Student: The target is a PqqD family protein from Bradymonas sediminis: MRETPMTENLFPRDAVFSIREDLVVEQVDDEFLVLDLRGNEYFGLNAVARHIWAAIDAGDSLAAIADSVCERFEVERERAATDVADFIANLLEQRLVSRVDA
The starting antibody Fv is: VH: QVQLQHSGGGLEQPGGSLRISCAASGFTVSDYAMSWVRQAPGKGLQWVSTIKQNSREKHYADSVRGRFTVSRDTSKNMVYLQMNSLRVEDTALYYCVKQSYFTFFWGQGTLVTVSS VL: DIQMTQSPATLSVSPGETVTLSCRASQSINMDVAWYRHKAGQAPMILVSGDLRLASGAPARFSGSGYGTEFTLTITSLQSEDFAVYYCLQKRKLLFTFGQGTKVEVK

Computed backbone of the complex, before any changes:
């Protein structure tokens, strides 16, 4: 479980990310799946992950994504910021997204 | 509480210059795309310019490209629109807009009038 | 630019009526549309977000639908504050573009 991000900054607030081009998102019944054709793998997106994914794809900054999660899911701002940063850090580690330089 | 306060509007002659400003509170301007939208008298809304977050990427409507420059000053939490070579058709109420995919927040606008 | 065309240009109705406003995009924008209510002298108010959901703080009498190039905003049981100009906005590709607006006025 990650500590409150009040004293920790993994990324600048205005950081922007892009999703790897060869990832395919499909809706199967009520589930959203991301297909990684390189590794012949797939994984599901829960409601919060789906929201973050759409915002990343639209080019929103980390801060804007966190704010939208806070508003949509009625969670505390610090928790939203931590969860979004953790989610994106995991995507970066898995090389599913990359940071967009200015 | 998010607020966008405009200043700098006024009357100018064709060919003149004017800088309008937007002071933001409740958020940091570099965290969001910031846009200018205008409404000319008796007309609809027109998206004029956008400055994207954390980048120097700027977008302009064809009608203003080369004449208008959008910028921001993060230390003052301000967004600016420098309007040069003004034309009568630039007369409008200009809005500053805080922009993300799920929400847009608008200020109250500032009036720019261009007439001889 | 992606052109947004709204219809009708003006709608004369009485309070309490249900109305549907239309918006057509010149190319597919999937569901990347937003709807605004704009009263003179005030900032535009967002009603429906780009995922066709009711925006936070918007009255429940508003709903949006559509995909691709055809979009609608429905207002059930019009209230006095609903007599205003309504805009659709495409937010698929910069620069974003508005429709020309639909004026809803009292009959």
């Amino acid at each position: 479980m990650r500590e409150t991000p009040m004293t920790e900054n993994l990324f600048p607030r205005d950081a922007v990310f892009s999703i790897r081009e060869d990832l395919v998102v499909e809706q199967v019944d009520d589930e959203f799946l991301v297909l990684d054709l390189r590794g012949n793998e797939y994984f599901g997106l829960n409601a919060v992950a789906r929201h973050i994914w759409a915002a990343i794809d639209a080019g929103d900054s980390l801060a804007a994504i966190a704010d939208s999660v806070c508003e949509r899911f009625e969670v505390e701002r610090e928790r939203a910021a931590t969860d979004v940063a953790d989610f994106i850090a995991n995507l970066l580690e898995q090389r599913l997204v990359s940071r967009v330089d200015a | 509480q998010v607020q966008l306060q405009h200043s700098g509007g006024g009357l100018e002659q064709p060919g003149g210059s004017l800088r309008i400003s937007c002071a933001a509170s409740g958020f940091t301007v570099s965290d969001y795309a910031m846009s200018w939208v205008r409404q000319a008298p008796g007309k609809g809304l027109q998206w004029v310019s956008t400055i994207k977050q954390n980048s120097r990427e700027k977008h302009y409507a064809d009608s203003v490209r080369g004449r208008f420059t959008v910028s921001r000053d993060t230390s003052k939490n301000m967004v600016y629109l420098q309007m040069n070579s003004l034309r009568v058709e630039d007369t409008a109420l200009y809005y500053c807009v805080k922009q993300s995919y799920f929400t847009f927040f608008w200020g109250q606008g500032t009036l720019v009038t261009v007439s001889s | 630019d992606i052109q947004m065309t709204q219809s009708p240009a003006t709608l004369s109705v009485s309070p309490g009526e249900t109305v549907t406003l239309s918006c057509r995009a010149s190319q597919s924008i999937n569901m990347d549309v937003a709807w605004y209510r704009h009263k003179a002298g005030q900032a535009p108010m967002i009603l429906v977000s780009g995922d066709l959901r009711l925006a936070s703080g918007a009255p429940a009498r508003f709903s949006g639908s559509g995909y691709g190039t055809e979009f609608t905003l429905t207002i059930t049981s019009l209230q006095s504050e609903d007599f205003a100009v309504y805009y659709c906005l495409q937010k698929r590709k910069l620069l974003f573009t508005f429709g020309q607006g639909t004026k809803v006025e009292v009959k």

Tutor: Every structure and outcome here is a computed prediction, untested by experiment.

Student: Numbering each chain sequentially, VH N54 touches target D14 and hydrogen-bonds to its backbone. Would you expect N54→R to loosen the hold?

Tutor: No, the predicted hold tightens, making this the running best. Arginine forms a salt bridge with D14, and VH Y32 gains contacts with target R13, A63 and D67. Either change might contribute.

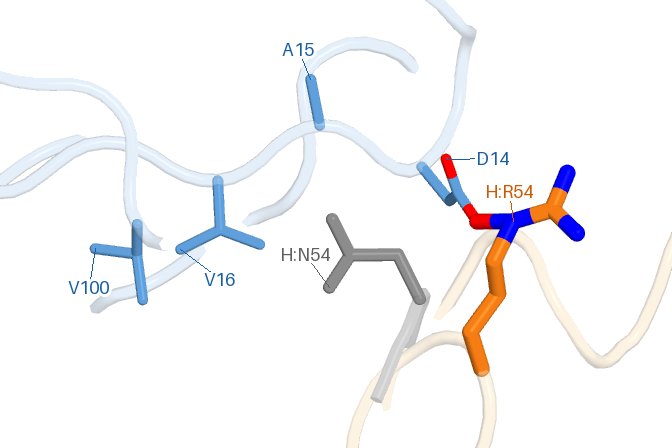
VH N54→R near target D14, with the old side chain gray, the new one orange and target residues blue. Here and below, any dashes link polar atoms that lie close in one sampled model; a bond that most other predictions lack is treated as absent in the text.

Student: VL R53 sits near the target's similarly charged R50 and R72. Judge R53→S: does binding drop?

Tutor: No, predicted binding holds steady, and the running best stays. Serine hydrogen-bonds to R72, while VL D51 switches its salt bridge from R50 to R72, perhaps an even trade.

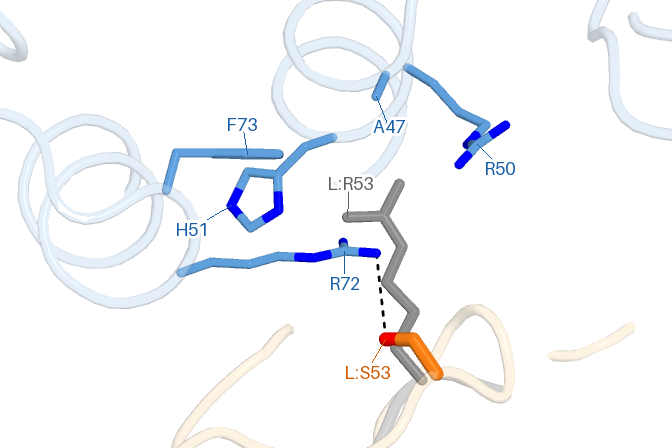
VL R53→S near target R50 and R72.

Student: VL A55 has no stable target contact. Does A55→E impair binding?

Tutor: No, modelled binding is left intact, with no gain worth keeping. Glutamate finds no partner either, and VH D31 and Y32 lose some contact around target R13 without evident cost.

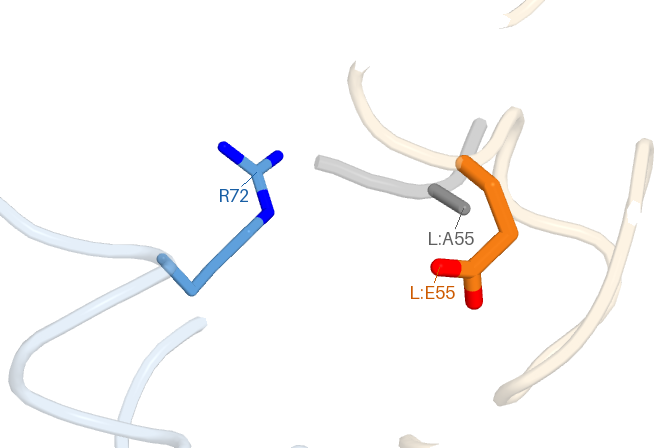
VL A55→E with target R72.

Student: VH Y32 hydrogen-bonds to target R13 and D67 and rests against A63, A64 and D67; VL S49, in the framework, makes no lasting contact. After VH Y32→N/VL S49→D, how well does it bind?

Tutor: Probably far less well, and no reliable complex emerges. Asparagine may be too short to replace the ring, but the new aspartate could also be responsible.

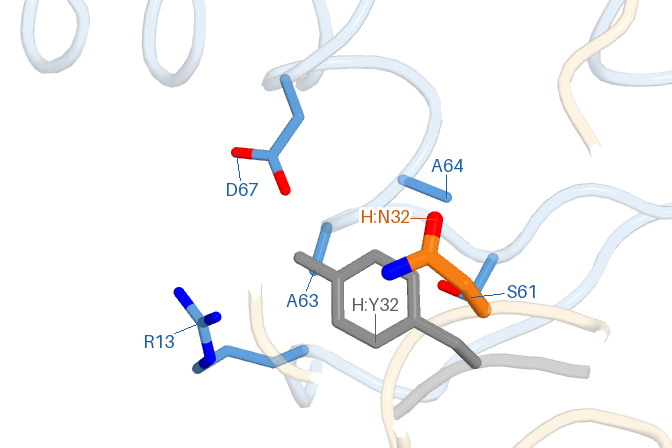
VH Y32→N near target R13, A64 and D67.

Student: VH F102, in CDR-H3, lies against target H51 and A54. Would you expect F102→G to loosen the hold?

Tutor: Yes, the predicted hold loosens sharply, leaving the placement uncertain. Glycine presumably uncovers that helix surface and makes the loop floppier.

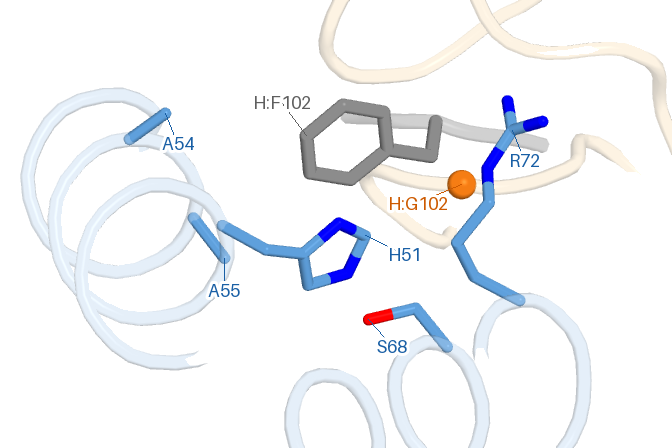
VH F102→G near target H51 and A54.

Student: VH T103 only grazes target E71. Judge T103→S: does binding drop?

Tutor: Yes, it drops in the prediction. Serine keeps no steady contact, and VH Y32 loses contacts with target R13, A63 and D67. Threonine's methyl group may help shape the loop.

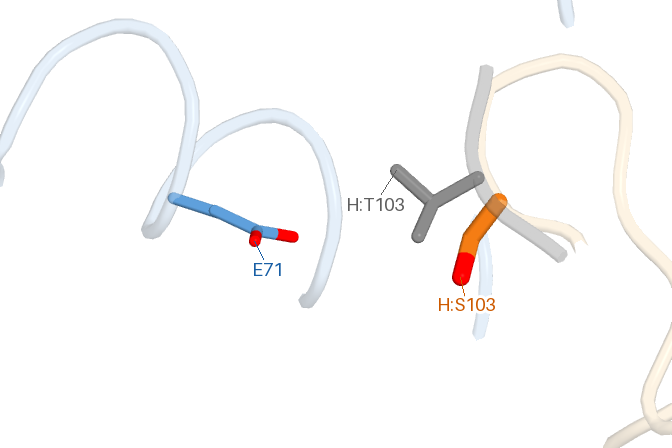
VH T103→S near target E71.

Student: Back to VH F102, against target H51 and A54. Does F102→Y impair binding?

Tutor: Yes, modelled binding is badly impaired. Tyrosine hydrogen-bonds to the H51 backbone and touches H51, S68 and R72, but leaves A54, while VH Y32 loses contacts too. The site seems to suit a ring without a hydroxyl.

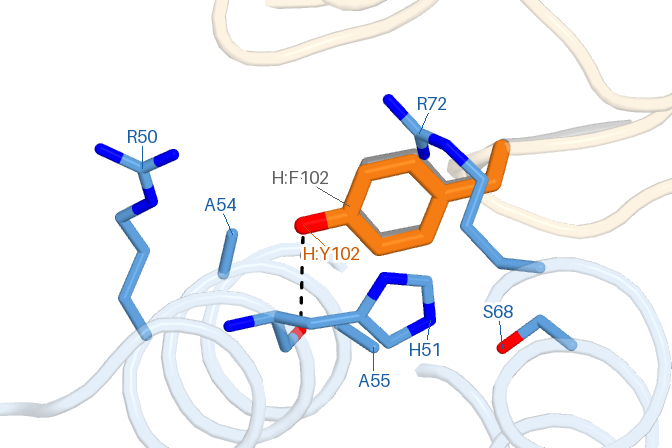
VH F102→Y near target H51, S68 and R72.

Student: VH R54 pairs with target D14; VH Y101 touches target A54 and A58 and makes a backbone hydrogen bond with D60. After R54→H/Y101→W, how well does it bind?

Tutor: Probably far less well, with no trustworthy arrangement. Tryptophan may crowd the helix, though the two substitutions cannot be separated.

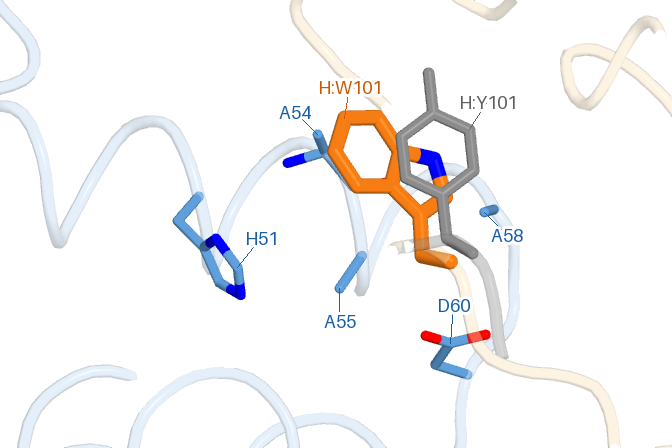
VH Y101→W, laid onto the earlier pose, near target A54, A58 and D60.

Student: VH D31 has a salt bridge to target R13 and a backbone hydrogen bond with S61; VH Y32 hydrogen-bonds to R13 and D67. Would you expect D31→S/Y32→F to loosen the hold?

Tutor: Yes, greatly, in a prediction that settles on no position. Removing both the charge and the hydroxyl plausibly leaves R13 without partners; which matters more is unknown.

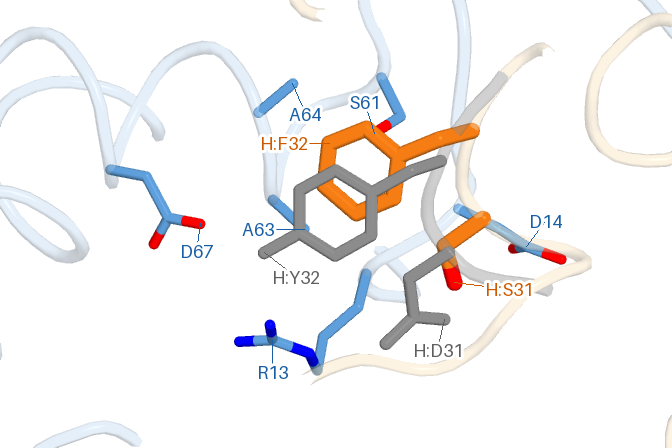
VH D31→S/Y32→F, laid onto the earlier pose, near target R13 and D67.

Student: VH Q53, in CDR-H2, rests on target S61. Judge Q53→R: does binding drop?

Tutor: Yes, predicted binding drops steeply, and the docking becomes unclear. Arginine may be too long for the space beside this target loop.

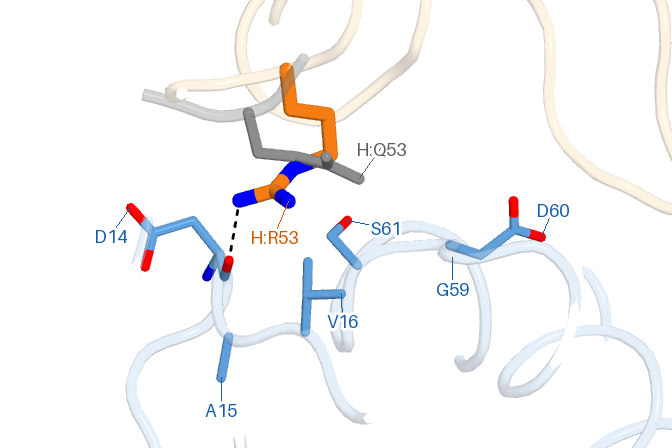
VH Q53→R near target V16, G59 and S61.

Student: VH S100 just brushes target D60 and A64, and VL S56 has no steady contact. Does VH S100→I/VL S56→A impair binding?

Tutor: No, it improves predicted binding and becomes the running best. Isoleucine settles against target A64 and D67, and alanine against E71. Added nonpolar packing is the likely reason, though neither can be credited alone.

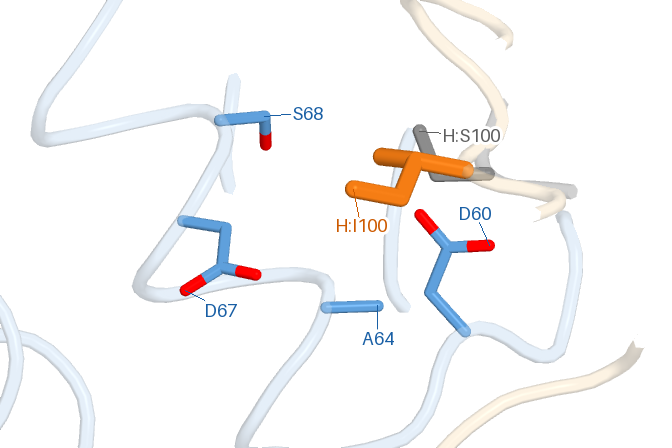
VH S100→I near target A64 and D67.

Student: VH I100 now covers target A64 and D67, while VH Y101 meets A58 and D60. After I100→W/Y101→F, how well does it bind?

Tutor: Probably far less well, with no dependable structure. Tryptophan may overfill the space, or the lost tyrosine hydroxyl may matter.

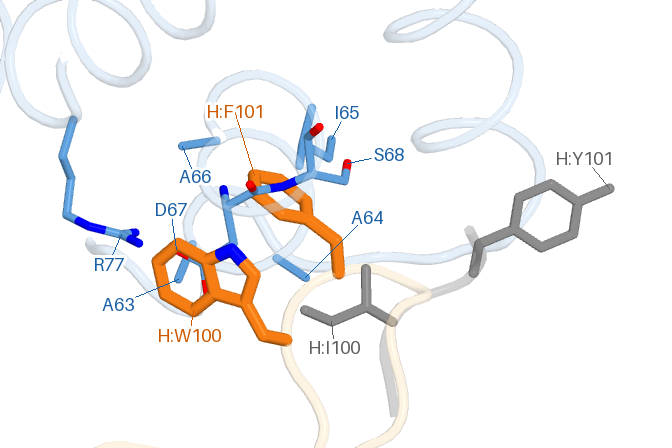
VH I100→W/Y101→F, laid onto the earlier pose, near target A64 and D67.

Student: VL R53 touches target R50 and H51, close to R72. Would you expect R53→K to loosen the hold?

Tutor: Yes, the predicted hold loosens drastically, and the interface is unresolved. The contacts don't explain why lysine fails where serine was tolerated.

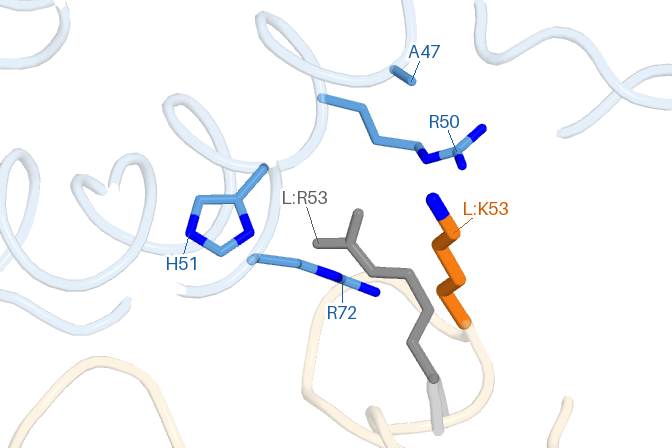
VL R53→K near target R50, H51 and R72.

Student: VH R54 still pairs with target D14, and VH Y101 meets A58 and D60. Judge R54→L/Y101→W: does binding drop?

Tutor: Yes, modelled binding plunges, without a convincing complex. Tryptophan is common to both poor candidates at these positions, so its bulk is suspect, though never isolated.

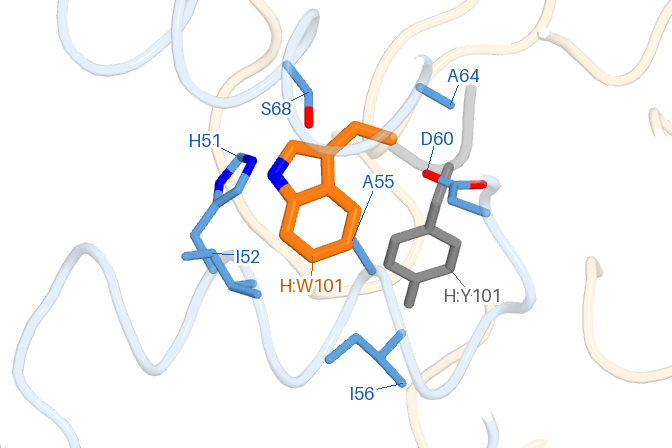
VH Y101→W, laid onto the earlier pose, near target A55 and D60.

Student: VH Q53 now touches target V16 and S61 and hydrogen-bonds to the G59 backbone. Does Q53→Y impair binding?

Tutor: Yes, predicted binding is severely impaired, and no clear placement remains. Like arginine, tyrosine probably cannot reproduce glutamine's fit.

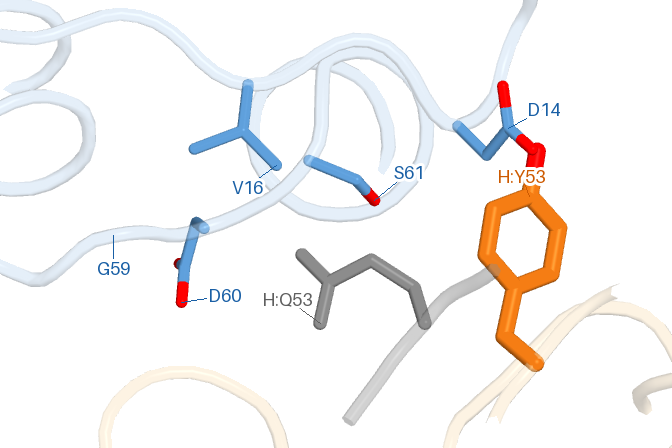
VH Q53→Y, laid onto the earlier pose, near target V16, G59 and S61.

Student: VH Q53 reaches target V16, G59 and S61, and VH Y101 reaches A58 and D60. After Q53→S/Y101→T, how well does it bind?

Tutor: Probably far less well, again with uncertain geometry. The smaller side chains may leave gaps, and either could be responsible.

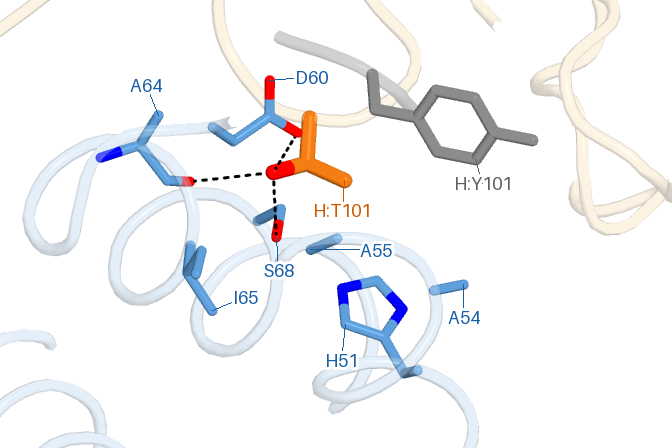
VH Y101→T near target A55 and D60.

Student: VH F104, in CDR-H3, makes no stable target contact. Would you expect F104→D to loosen the hold?

Tutor: No, the predicted hold tightens, giving a new running best. Aspartate stays off the target too, but VH T103 gains a hydrogen bond to target E71, and VL D51 a salt bridge to R72. That suggests an indirect effect on loop positioning.

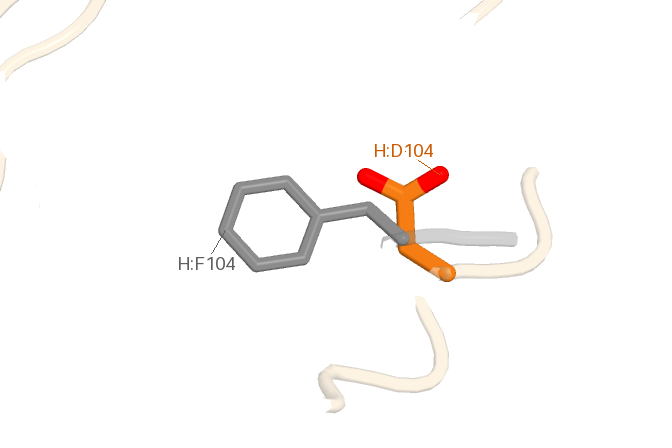
VH F104→D, with no target residue close enough to draw.

Student: VH R54 forms its salt bridge with target D14 but also lies near positive R99. Judge R54→A: does binding drop?

Tutor: No, predicted binding holds steady, so the running best stays. Alanine still touches D14. The salt bridge appears dispensable here, perhaps because repulsion from R99 offsets it.

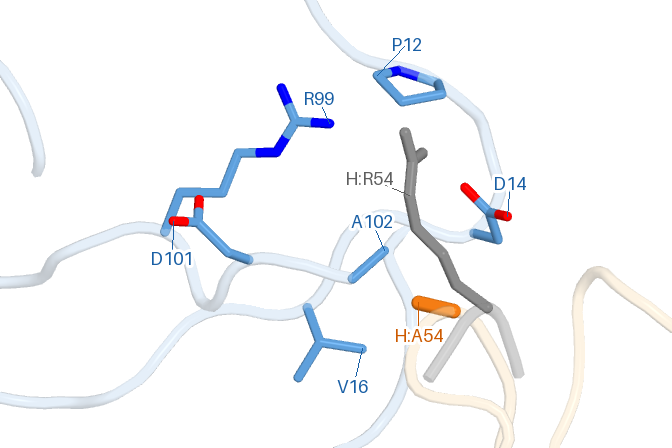
VH R54→A near target D14 and R99.

Student: Which design is best overall?

Tutor: The one carrying VH N54→R/S100→I/F104→D and VL S56→A. It is predicted to bind far better than the start, with a confidently modelled interface: VH: QVQLQHSGGGLEQPGGSLRISCAASGFTVSDYAMSWVRQAPGKGLQWVSTIKQRSREKHYADSVRGRFTVSRDTSKNMVYLQMNSLRVEDTALYYCVKQIYFTDFWGQGTLVTVSS VL: DIQMTQSPATLSVSPGETVTLSCRASQSINMDVAWYRHKAGQAPMILVSGDLRLAAGAPARFSGSGYGTEFTLTITSLQSEDFAVYYCLQKRKLLFTFGQGTKVEVK

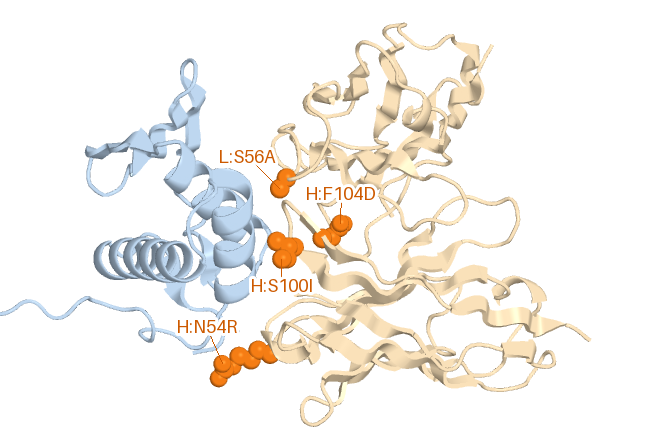
The final complex, with the target pale blue, the binder pale orange and side chains that differ from the start as orange spheres.

Student: What does this target want from a binder?

Tutor: The predictions favor phenylalanine at VH 102, covering target H51, A54, A55 and R72, and glutamine at VH 53, fitting against V16, G59 and S61. Threonine at VH 103, beside target E71, beats serine. Single substitutions support all three.

Paired substitutions suggest keeping acidic VH D31 and the hydroxyl-bearing ring of VH Y32 around target R13 and D67, and VH Y101 against A58. They also favor modest nonpolar side chains at VH 100 and VL 56, facing target A64 and E71.

Aspartate at VH 104 seems to help indirectly, while VH K98 and VL D51 supply opposite charges to target D67 and R72. VH 54 accepts arginine or alanine.

The predictions argue against shrinking VH F102 to glycine or adding a hydroxyl to it, against bulkier residues at VH 53 and lysine at VL 53, and, less certainly, against tryptophan at VH 100 or 101.